Nanobody substitutions against a Vibrio 4-fold beta flower domain-containing protein

The site on this target, a 4-fold beta flower domain-containing protein from Vibrio, posed a problem of mixed chemistry. Glutamates and lysines lay among aromatic residues on strands and loops, so a binder had to cover nonpolar surface while giving charged groups either a partner or access to water.

Target sequence: MKSVWTWSGKSLGYIDGEDLWTNKGKHIGKFYEGEIYCSKGTYIGEIMDGERLIYCQEKKHLKSAPFRPYKDQATIKACNDFAGYAMYTGYQGFPDVAQN

Starting nanobody (VHH) sequence: EVQLVESGGGLVQPGGSLRLSCAASGFTFKNFRMSWVRQAPGKGLEWIGRIIYDGKTKYNPSLESLVTISRDNSKNTLYLQMNSLRAEDTATYYCARILYVSPGEPGIGDLDVWGQGTTVTVSS

The two are predicted to dock like this:
Amino acid sequence: MKSVWTWSGKSLGYIDGEDLWTNKGKHIGKFYEGEIYCSKGTYIGEIMDGERLIYCQEKKHLKSAPFRPYKDQATIKACNDFAGYAMYTGYQGFPDVAQN
Amino acid sequence: EVQLVESGGGLVQPGGSLRLSCAASGFTFKNFRMSWVRQAPGKGLEWIGRIIYDGKTKYNPSLESLVTISRDNSKNTLYLQMNSLRAEDTATYYCARILYVSPGEPGIGDLDVWGQGTTVTVSS
Repeated sequence: MKSVWTWSGKSLGYIDGEDLWTNKGKHIGKFYEGEIYCSKGTYIGEIMDGERLIYCQEKKHLKSAPFRPYKDQATIKACNDFAGYAMYTGYQGFPDVAQN
Repeated sequence: EVQLVESGGGLVQPGGSLRLSCAASGFTFKNFRMSWVRQAPGKGLEWIGRIIYDGKTKYNPSLESLVTISRDNSKNTLYLQMNSLRAEDTATYYCARILYVSPGEPGIGDLDVWGQGTTVTVSS
């Protein structure tokens, strides 16, 4: 399992195989060739700089096959936050789809 | 405006080689998966292959030994190298941008922007 943070440095969750999970145990995405798609098949972002989640605005219309999320898992302890990165032109922060 | 313009088509003898180019404009080329498709006269569309942003490719198995897809992100250009051409490779060749990303193999229906095509004729 590999921990991931938002672009602003907040602990979000982890990657297990091709699946993105939140710290609250929600299955929020699947990876296809470097991009993350939600259960409805909508692009929701990608990893940049190894472990930081970011959203490319130009890719907003990318789609994939839908999937059924796995059952909720146990809440895990969040990792320590990091300092945020400066944002790139054409990018924005990872969507709040499961960041409660 | 998003545009794709193919070039490099023409008449070539059997056994010959040809490199097609596709100039992209109006979008950030390096961020998109790209595909080549062809249509022989009187036939349906045939998917050739696709390339992702880092240069990894996937091909139609029936064409894999004959074609190579590459891209130059600094020039916003997609390429199709064809070798050992045969009469049945006579077709209009199109480049296209991939919108729908499937866990399986990409198909014709995954493409949202098409070029106008360039014609290749293989004749003795």

All structures and outcomes here came from computation, and none was measured. Numbering runs sequentially along each chain and follows no antibody scheme.

In the starting model, the binder's CDR1 met target E33, E35, E58 and K59, and CDR2 also reached target E33. CDR3 ran along the target loop from H61 to A65 and rested against target Y32 and Y37. Each variant was made from the current lead and compared with it.

1. Y53F removed the hydroxyl from a CDR2 tyrosine that only grazed target E33 and G34. The variant was predicted to be a better binder than the starting design and became the current lead. The phenylalanine packed against target E35, perhaps because the ring could settle closer without a polar tip to desolvate.

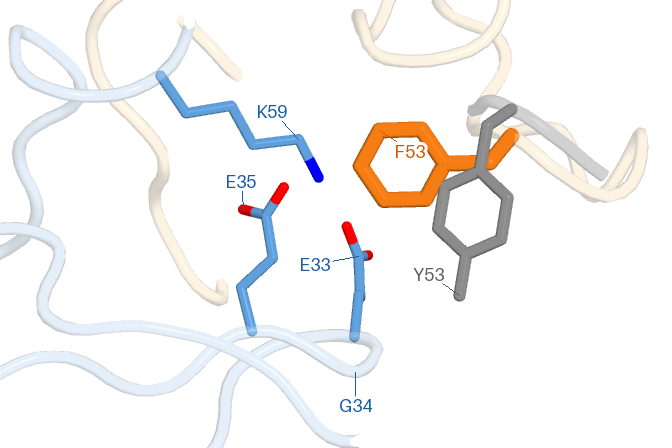
Y53F beside target E33, G34, E35 and K59, with the old side chain gray, the new one orange and target residues blue. Each close-up shows one of several predicted models, with close polar atoms joined by dashes; the text follows the consensus of the predictions, so the two can differ.

2. N31E placed an acid in CDR1, where the asparagine had rested against target K59. Introduced into the current lead, it produced a large loss in predicted binding. No reliable pose emerged. Repulsion from nearby target E58 may have contributed, though charge need not have been the cause.

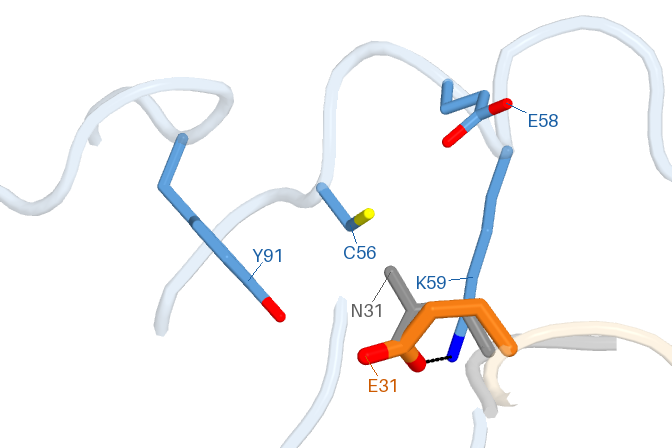
N31E with target C56, E58, K59 and Y91.

3. F32Y added a hydroxyl to the CDR1 ring that lay against target E58. In its presence, modelled binding appeared diminished. The tyrosine leaned on target L62 instead, and binder V101 gained contact with target S64. These contacts apparently did not repay the ring's departure from target E58.

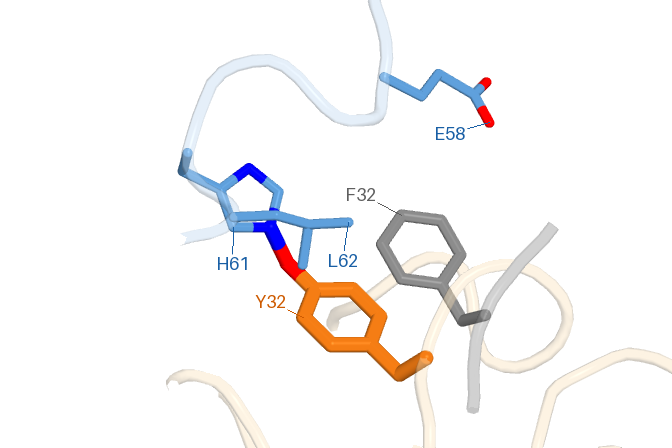
F32Y with target E58, H61 and L62.

4. N31M exchanged the CDR1 amide beside target K59 for a longer, flexible, nonpolar chain. The variant was computed to be a far worse binder than the current lead. It could not be placed reliably on the target, leaving the cause unclear, but added charge was evidently unnecessary for a loss here.

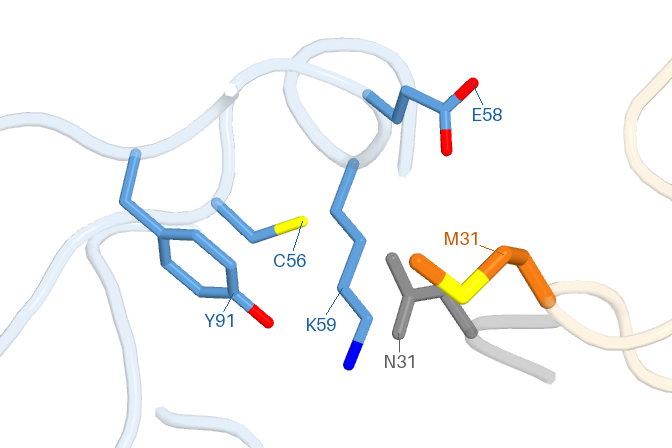
N31M with target C56, E58, K59 and Y91.

5. V101D replaced a CDR3 valine that contacted target Y37 and shared a backbone hydrogen bond with target K63. In the current lead, the substitution produced a large drop in predicted binding. The complex had no dependable arrangement. A carboxylate was probably too costly to strip of water against this aromatic surface.

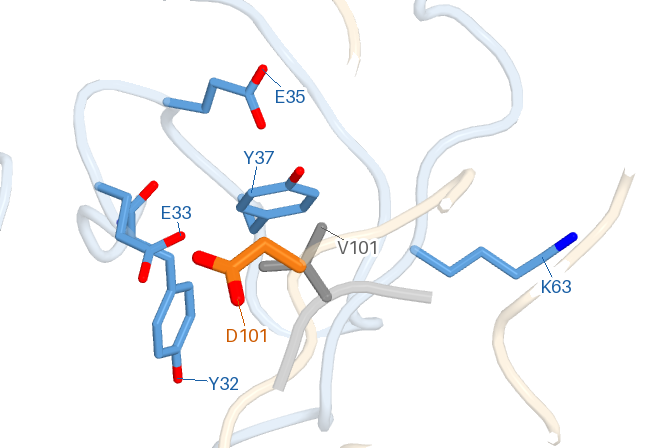
V101D laid onto the earlier design's pose, with target Y32, E33, E35, Y37 and K63.

6. R33F put an aromatic ring in place of the CDR1 arginine that formed salt bridges with target E33 and E35 and hydrogen-bonded to the backbone of target Y32. With it present, computed binding appeared greatly diminished. No convincing pose was found, plausibly because phenylalanine offered neither the charge nor the hydrogen-bond donors this acidic patch called for.

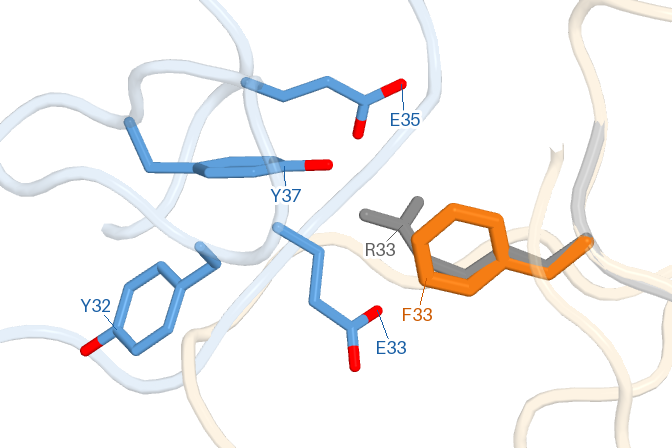
R33F laid onto the earlier design's pose, with target Y32, E33, E35 and Y37.

7. F53H swapped the CDR2 phenyl ring lying on target E35 for a smaller, polar ring. The variant was predicted to be about as good a binder as the current lead, which was kept. Histidine only brushed target E33 and E35, but binder F32 reached target L62 and binder R33 gained a hydrogen bond to the backbone of target E33. These changes may have balanced out.

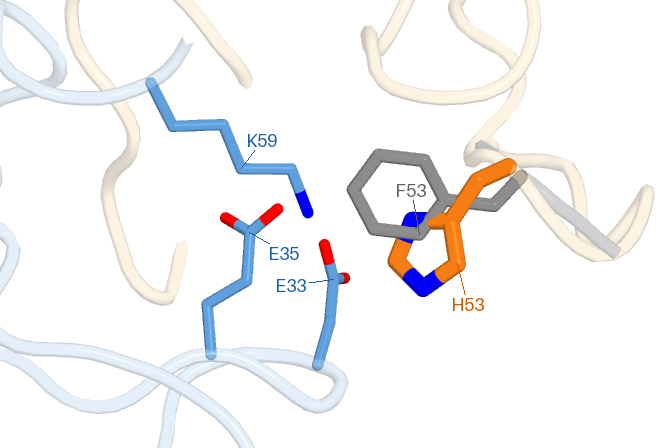
F53H with target E33, E35 and K59.

8. P103R replaced a CDR3 proline that sat against target Y32. Introduced into the current lead, it produced a large gain in predicted binding and was carried forward. The arginine kept that contact, formed a salt bridge with target E18 and hydrogen-bonded to the backbone of target F31. Binder F32 gained contact with target L62, and binder Y100 with target A65, while binder R50 lost its salt bridge to target E33. The long cationic chain probably helped by reaching polar partners unavailable to proline.

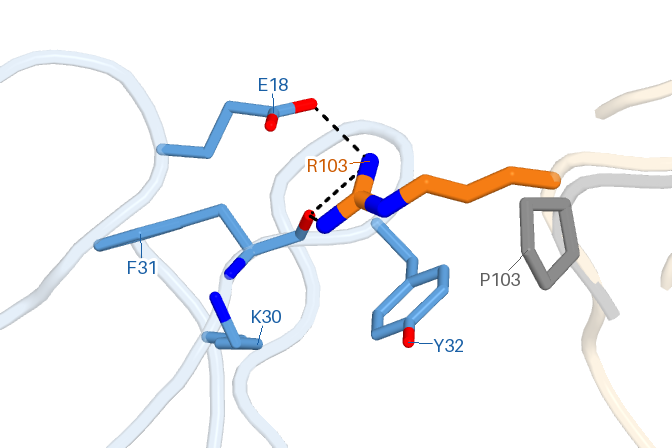
P103R with target E18, K30, F31 and Y32.

9. N31F brought a bulky ring to the CDR1 position where asparagine touched target K59. In its presence, modelled binding appeared essentially unaffected, and asparagine was retained. The ring spread across target C56, E58, K59 and Y91. That wider packing may have merely compensated for losing the small amide, which glutamate and methionine had apparently failed to do.

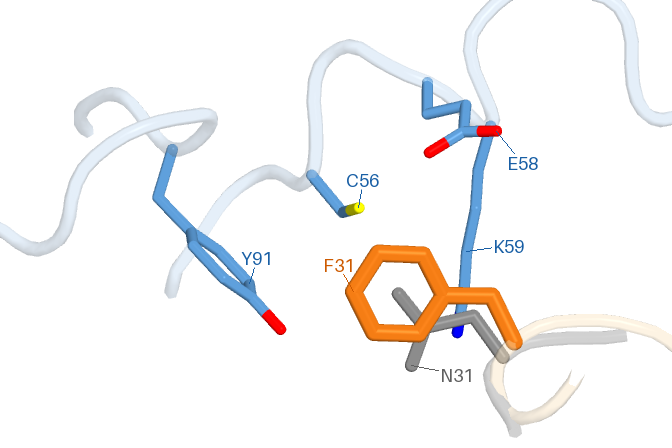
N31F with target C56, E58, K59 and Y91.

10. L99Y changed a CDR3 leucine that contacted target H61 and L62 and made a backbone hydrogen bond with target K63. The variant was predicted to be a better binder than the current lead and replaced it. Tyrosine kept the hydrogen bond and shifted its packing to target K63. Binder F32 moved from target L62 to H61, while binder V101 gained contact with target S64 and a backbone hydrogen bond with target A65. The benefit likely came from closer pairing of CDR3 with this target loop.

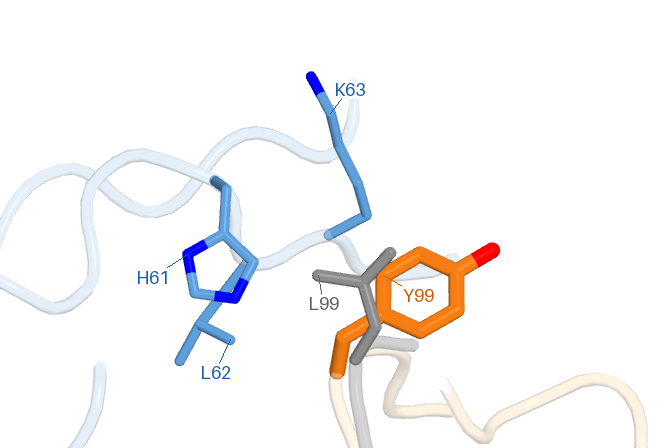
L99Y with target H61, L62 and K63.

11. F32W enlarged the CDR1 ring that now lay against target E58 and H61. Placed in the current lead, it produced a large loss in computed binding. Tryptophan contacted target E58 and L62 and hydrogen-bonded to the former, and binder N31 gained a hydrogen bond to target Y91. However, binder Y99 lost its packing against target K63, and binder V101 lost its links to target S64 and A65. The extra bulk seemed to unseat CDR3.

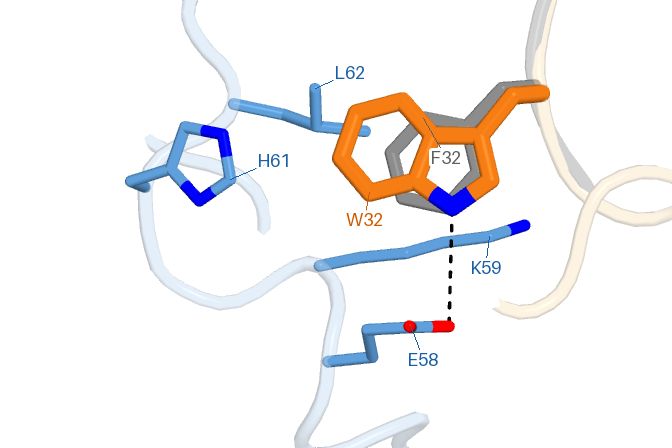
F32W with target E58, K59, H61 and L62.

12. R33N put a short, neutral amide in place of the CDR1 arginine that engaged target E33, E35 and the Y32 backbone. In its presence, predicted binding appeared sharply diminished. No trustworthy pose resulted. Taken with R33F, this suggested that polarity alone could not replace the charge and reach of arginine.

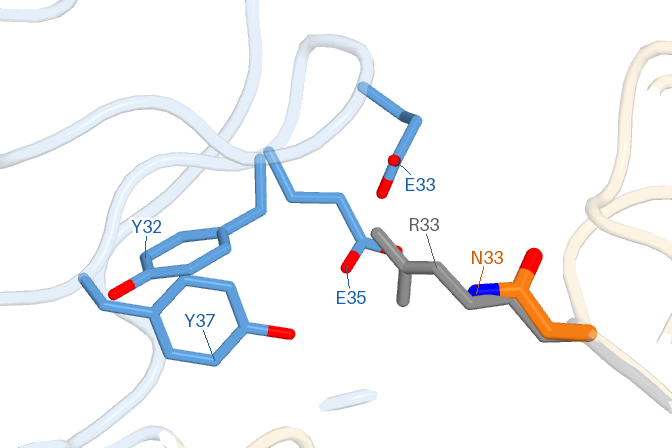
R33N laid onto the earlier design's pose, with target Y32, E33, E35 and Y37.

13. S102F replaced a CDR3 serine that made only glancing contact with target Y32 and A65. The variant was modelled as a far worse binder than the current lead. The ring hardly met target Y32, and binder V101 lost its contact with target S64 and its backbone bond to target A65. Binder R103 moved away from the like charge of target K30, but any relief was apparently outweighed by distortion of CDR3.

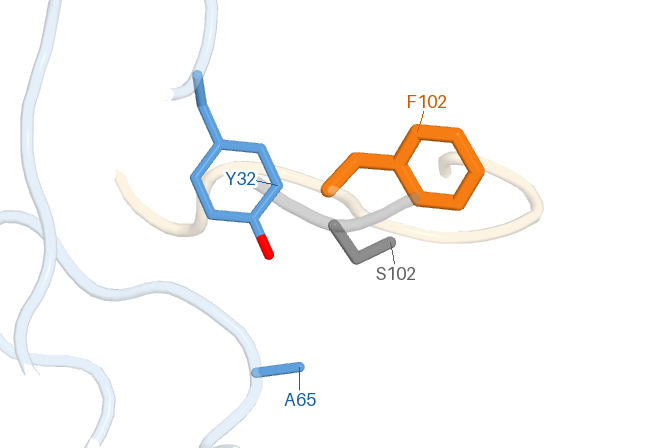
S102F with target Y32 and A65.

14. F32L traded the CDR1 ring on target E58 and H61 for a smaller aliphatic chain. Introduced into the current lead, it produced a loss in predicted binding. Leucine only skimmed target L62, binder V101 lost its links to target S64 and A65, and binder D112 lost a hydrogen bond to target H61. Binder R50 regained its salt bridge with target E33, and binder R103 packed against target E18. Leucine probably filled too little space to support the target loop.

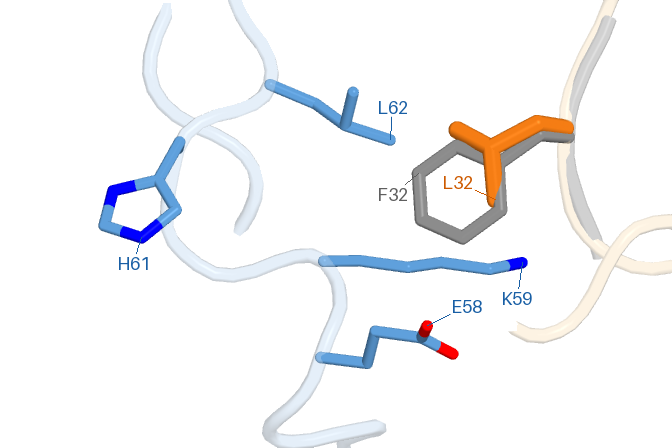
F32L with target E58, K59, H61 and L62.

15. R97L removed the charge at the base of CDR3, where arginine had only marginal contact with target H61. With this substitution, computed binding appeared greatly diminished. Leucine made no lasting target contact, and binder F32, F53 and Y99 lost their packing against target H61, E33 and K63, respectively. The arginine may have served mainly to organize the binder's own loops.

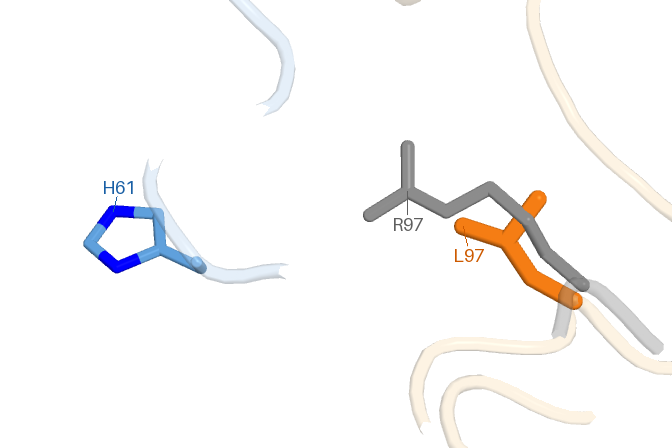
R97L with target H61.

16. V101I added one carbon to the CDR3 valine that contacted target Y32, Y37 and S64 and shared backbone hydrogen bonds with target K63 and A65. The variant was predicted to be a worse binder than the current lead. Isoleucine kept the packing partners but lost the bond to target A65, and binder R103 lost its bond to the backbone of target F31. The space seemed to suit a side chain both nonpolar and small.

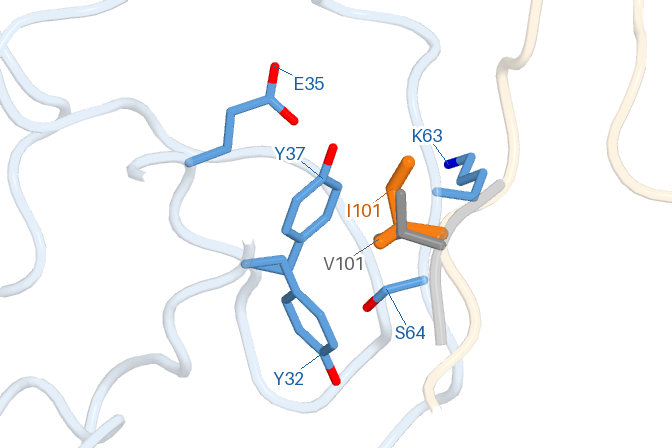
V101I with target Y32, E35, Y37, K63 and S64.

17. R103D reversed the charge of the CDR3 residue that paired with target E18, bonded to the target F31 backbone and lay on target Y32, close to target K30. In the current lead, it produced a large loss in modelled binding. Aspartate scarcely reached target E18 and Y32. Binder F32 and F53 lost contact with target H61 and E33, respectively, and binder V101 lost its bond to target A65. A short acid was presumably unable to span this patch and was repelled by its glutamate.

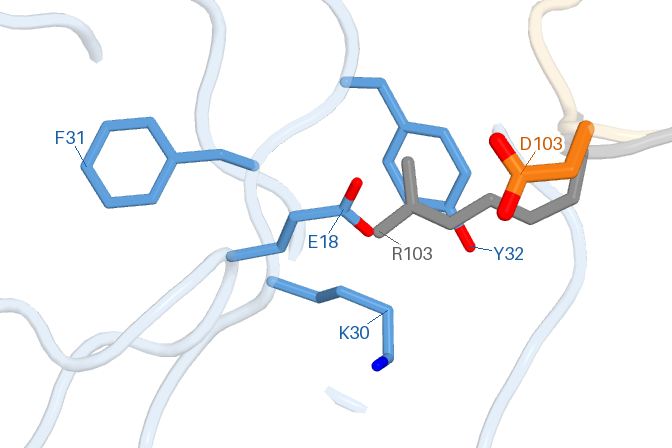
R103D with target E18, K30, F31 and Y32.

The best design overall carried Y53F+L99Y+P103R. It was predicted to bind far better than the starting nanobody, and its interface was modelled with confidence.

Final sequence: EVQLVESGGGLVQPGGSLRLSCAASGFTFKNFRMSWVRQAPGKGLEWIGRIIFDGKTKYNPSLESLVTISRDNSKNTLYLQMNSLRAEDTATYYCARIYYVSRGEPGIGDLDVWGQGTTVTVSS

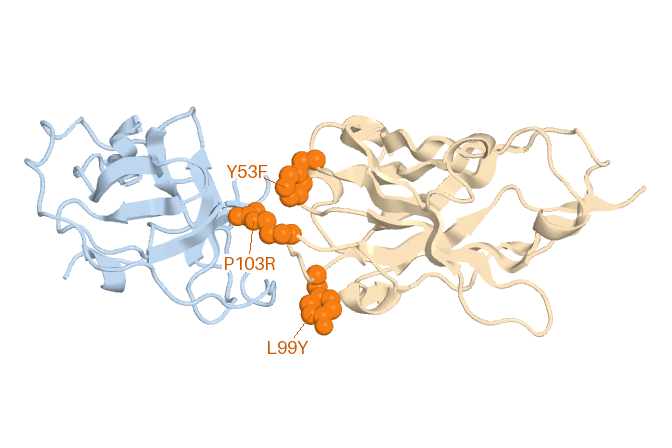
The whole final complex, with the target pale blue, the binder pale orange and the side chains that differ from the start as orange spheres.

The predictions favored arginine at binder positions 33 and 103, the first facing target E33 and E35, the second reaching target E18, Y32 and the F31 backbone. They also favored CDR3 lying closely along target K63 to A65, with tyrosine at binder position 99 and a compact valine at 101. Phenylalanine suited binder position 32 better than tyrosine, tryptophan or leucine. Phenylalanine or histidine served at binder position 53, and asparagine or phenylalanine at 31. Binder T28, I52, Y100 and D112 also made contacts but were never varied.

In the binder, the predictions argued against acids at positions 31, 101 and 103, methionine at 31, and extra bulk at 32, 101 and 102. They favored keeping binder R97 and S102, although both hardly touched the target. New contacts elsewhere did not improve predicted binding when they cost CDR3 part of its backbone pairing with the target loop.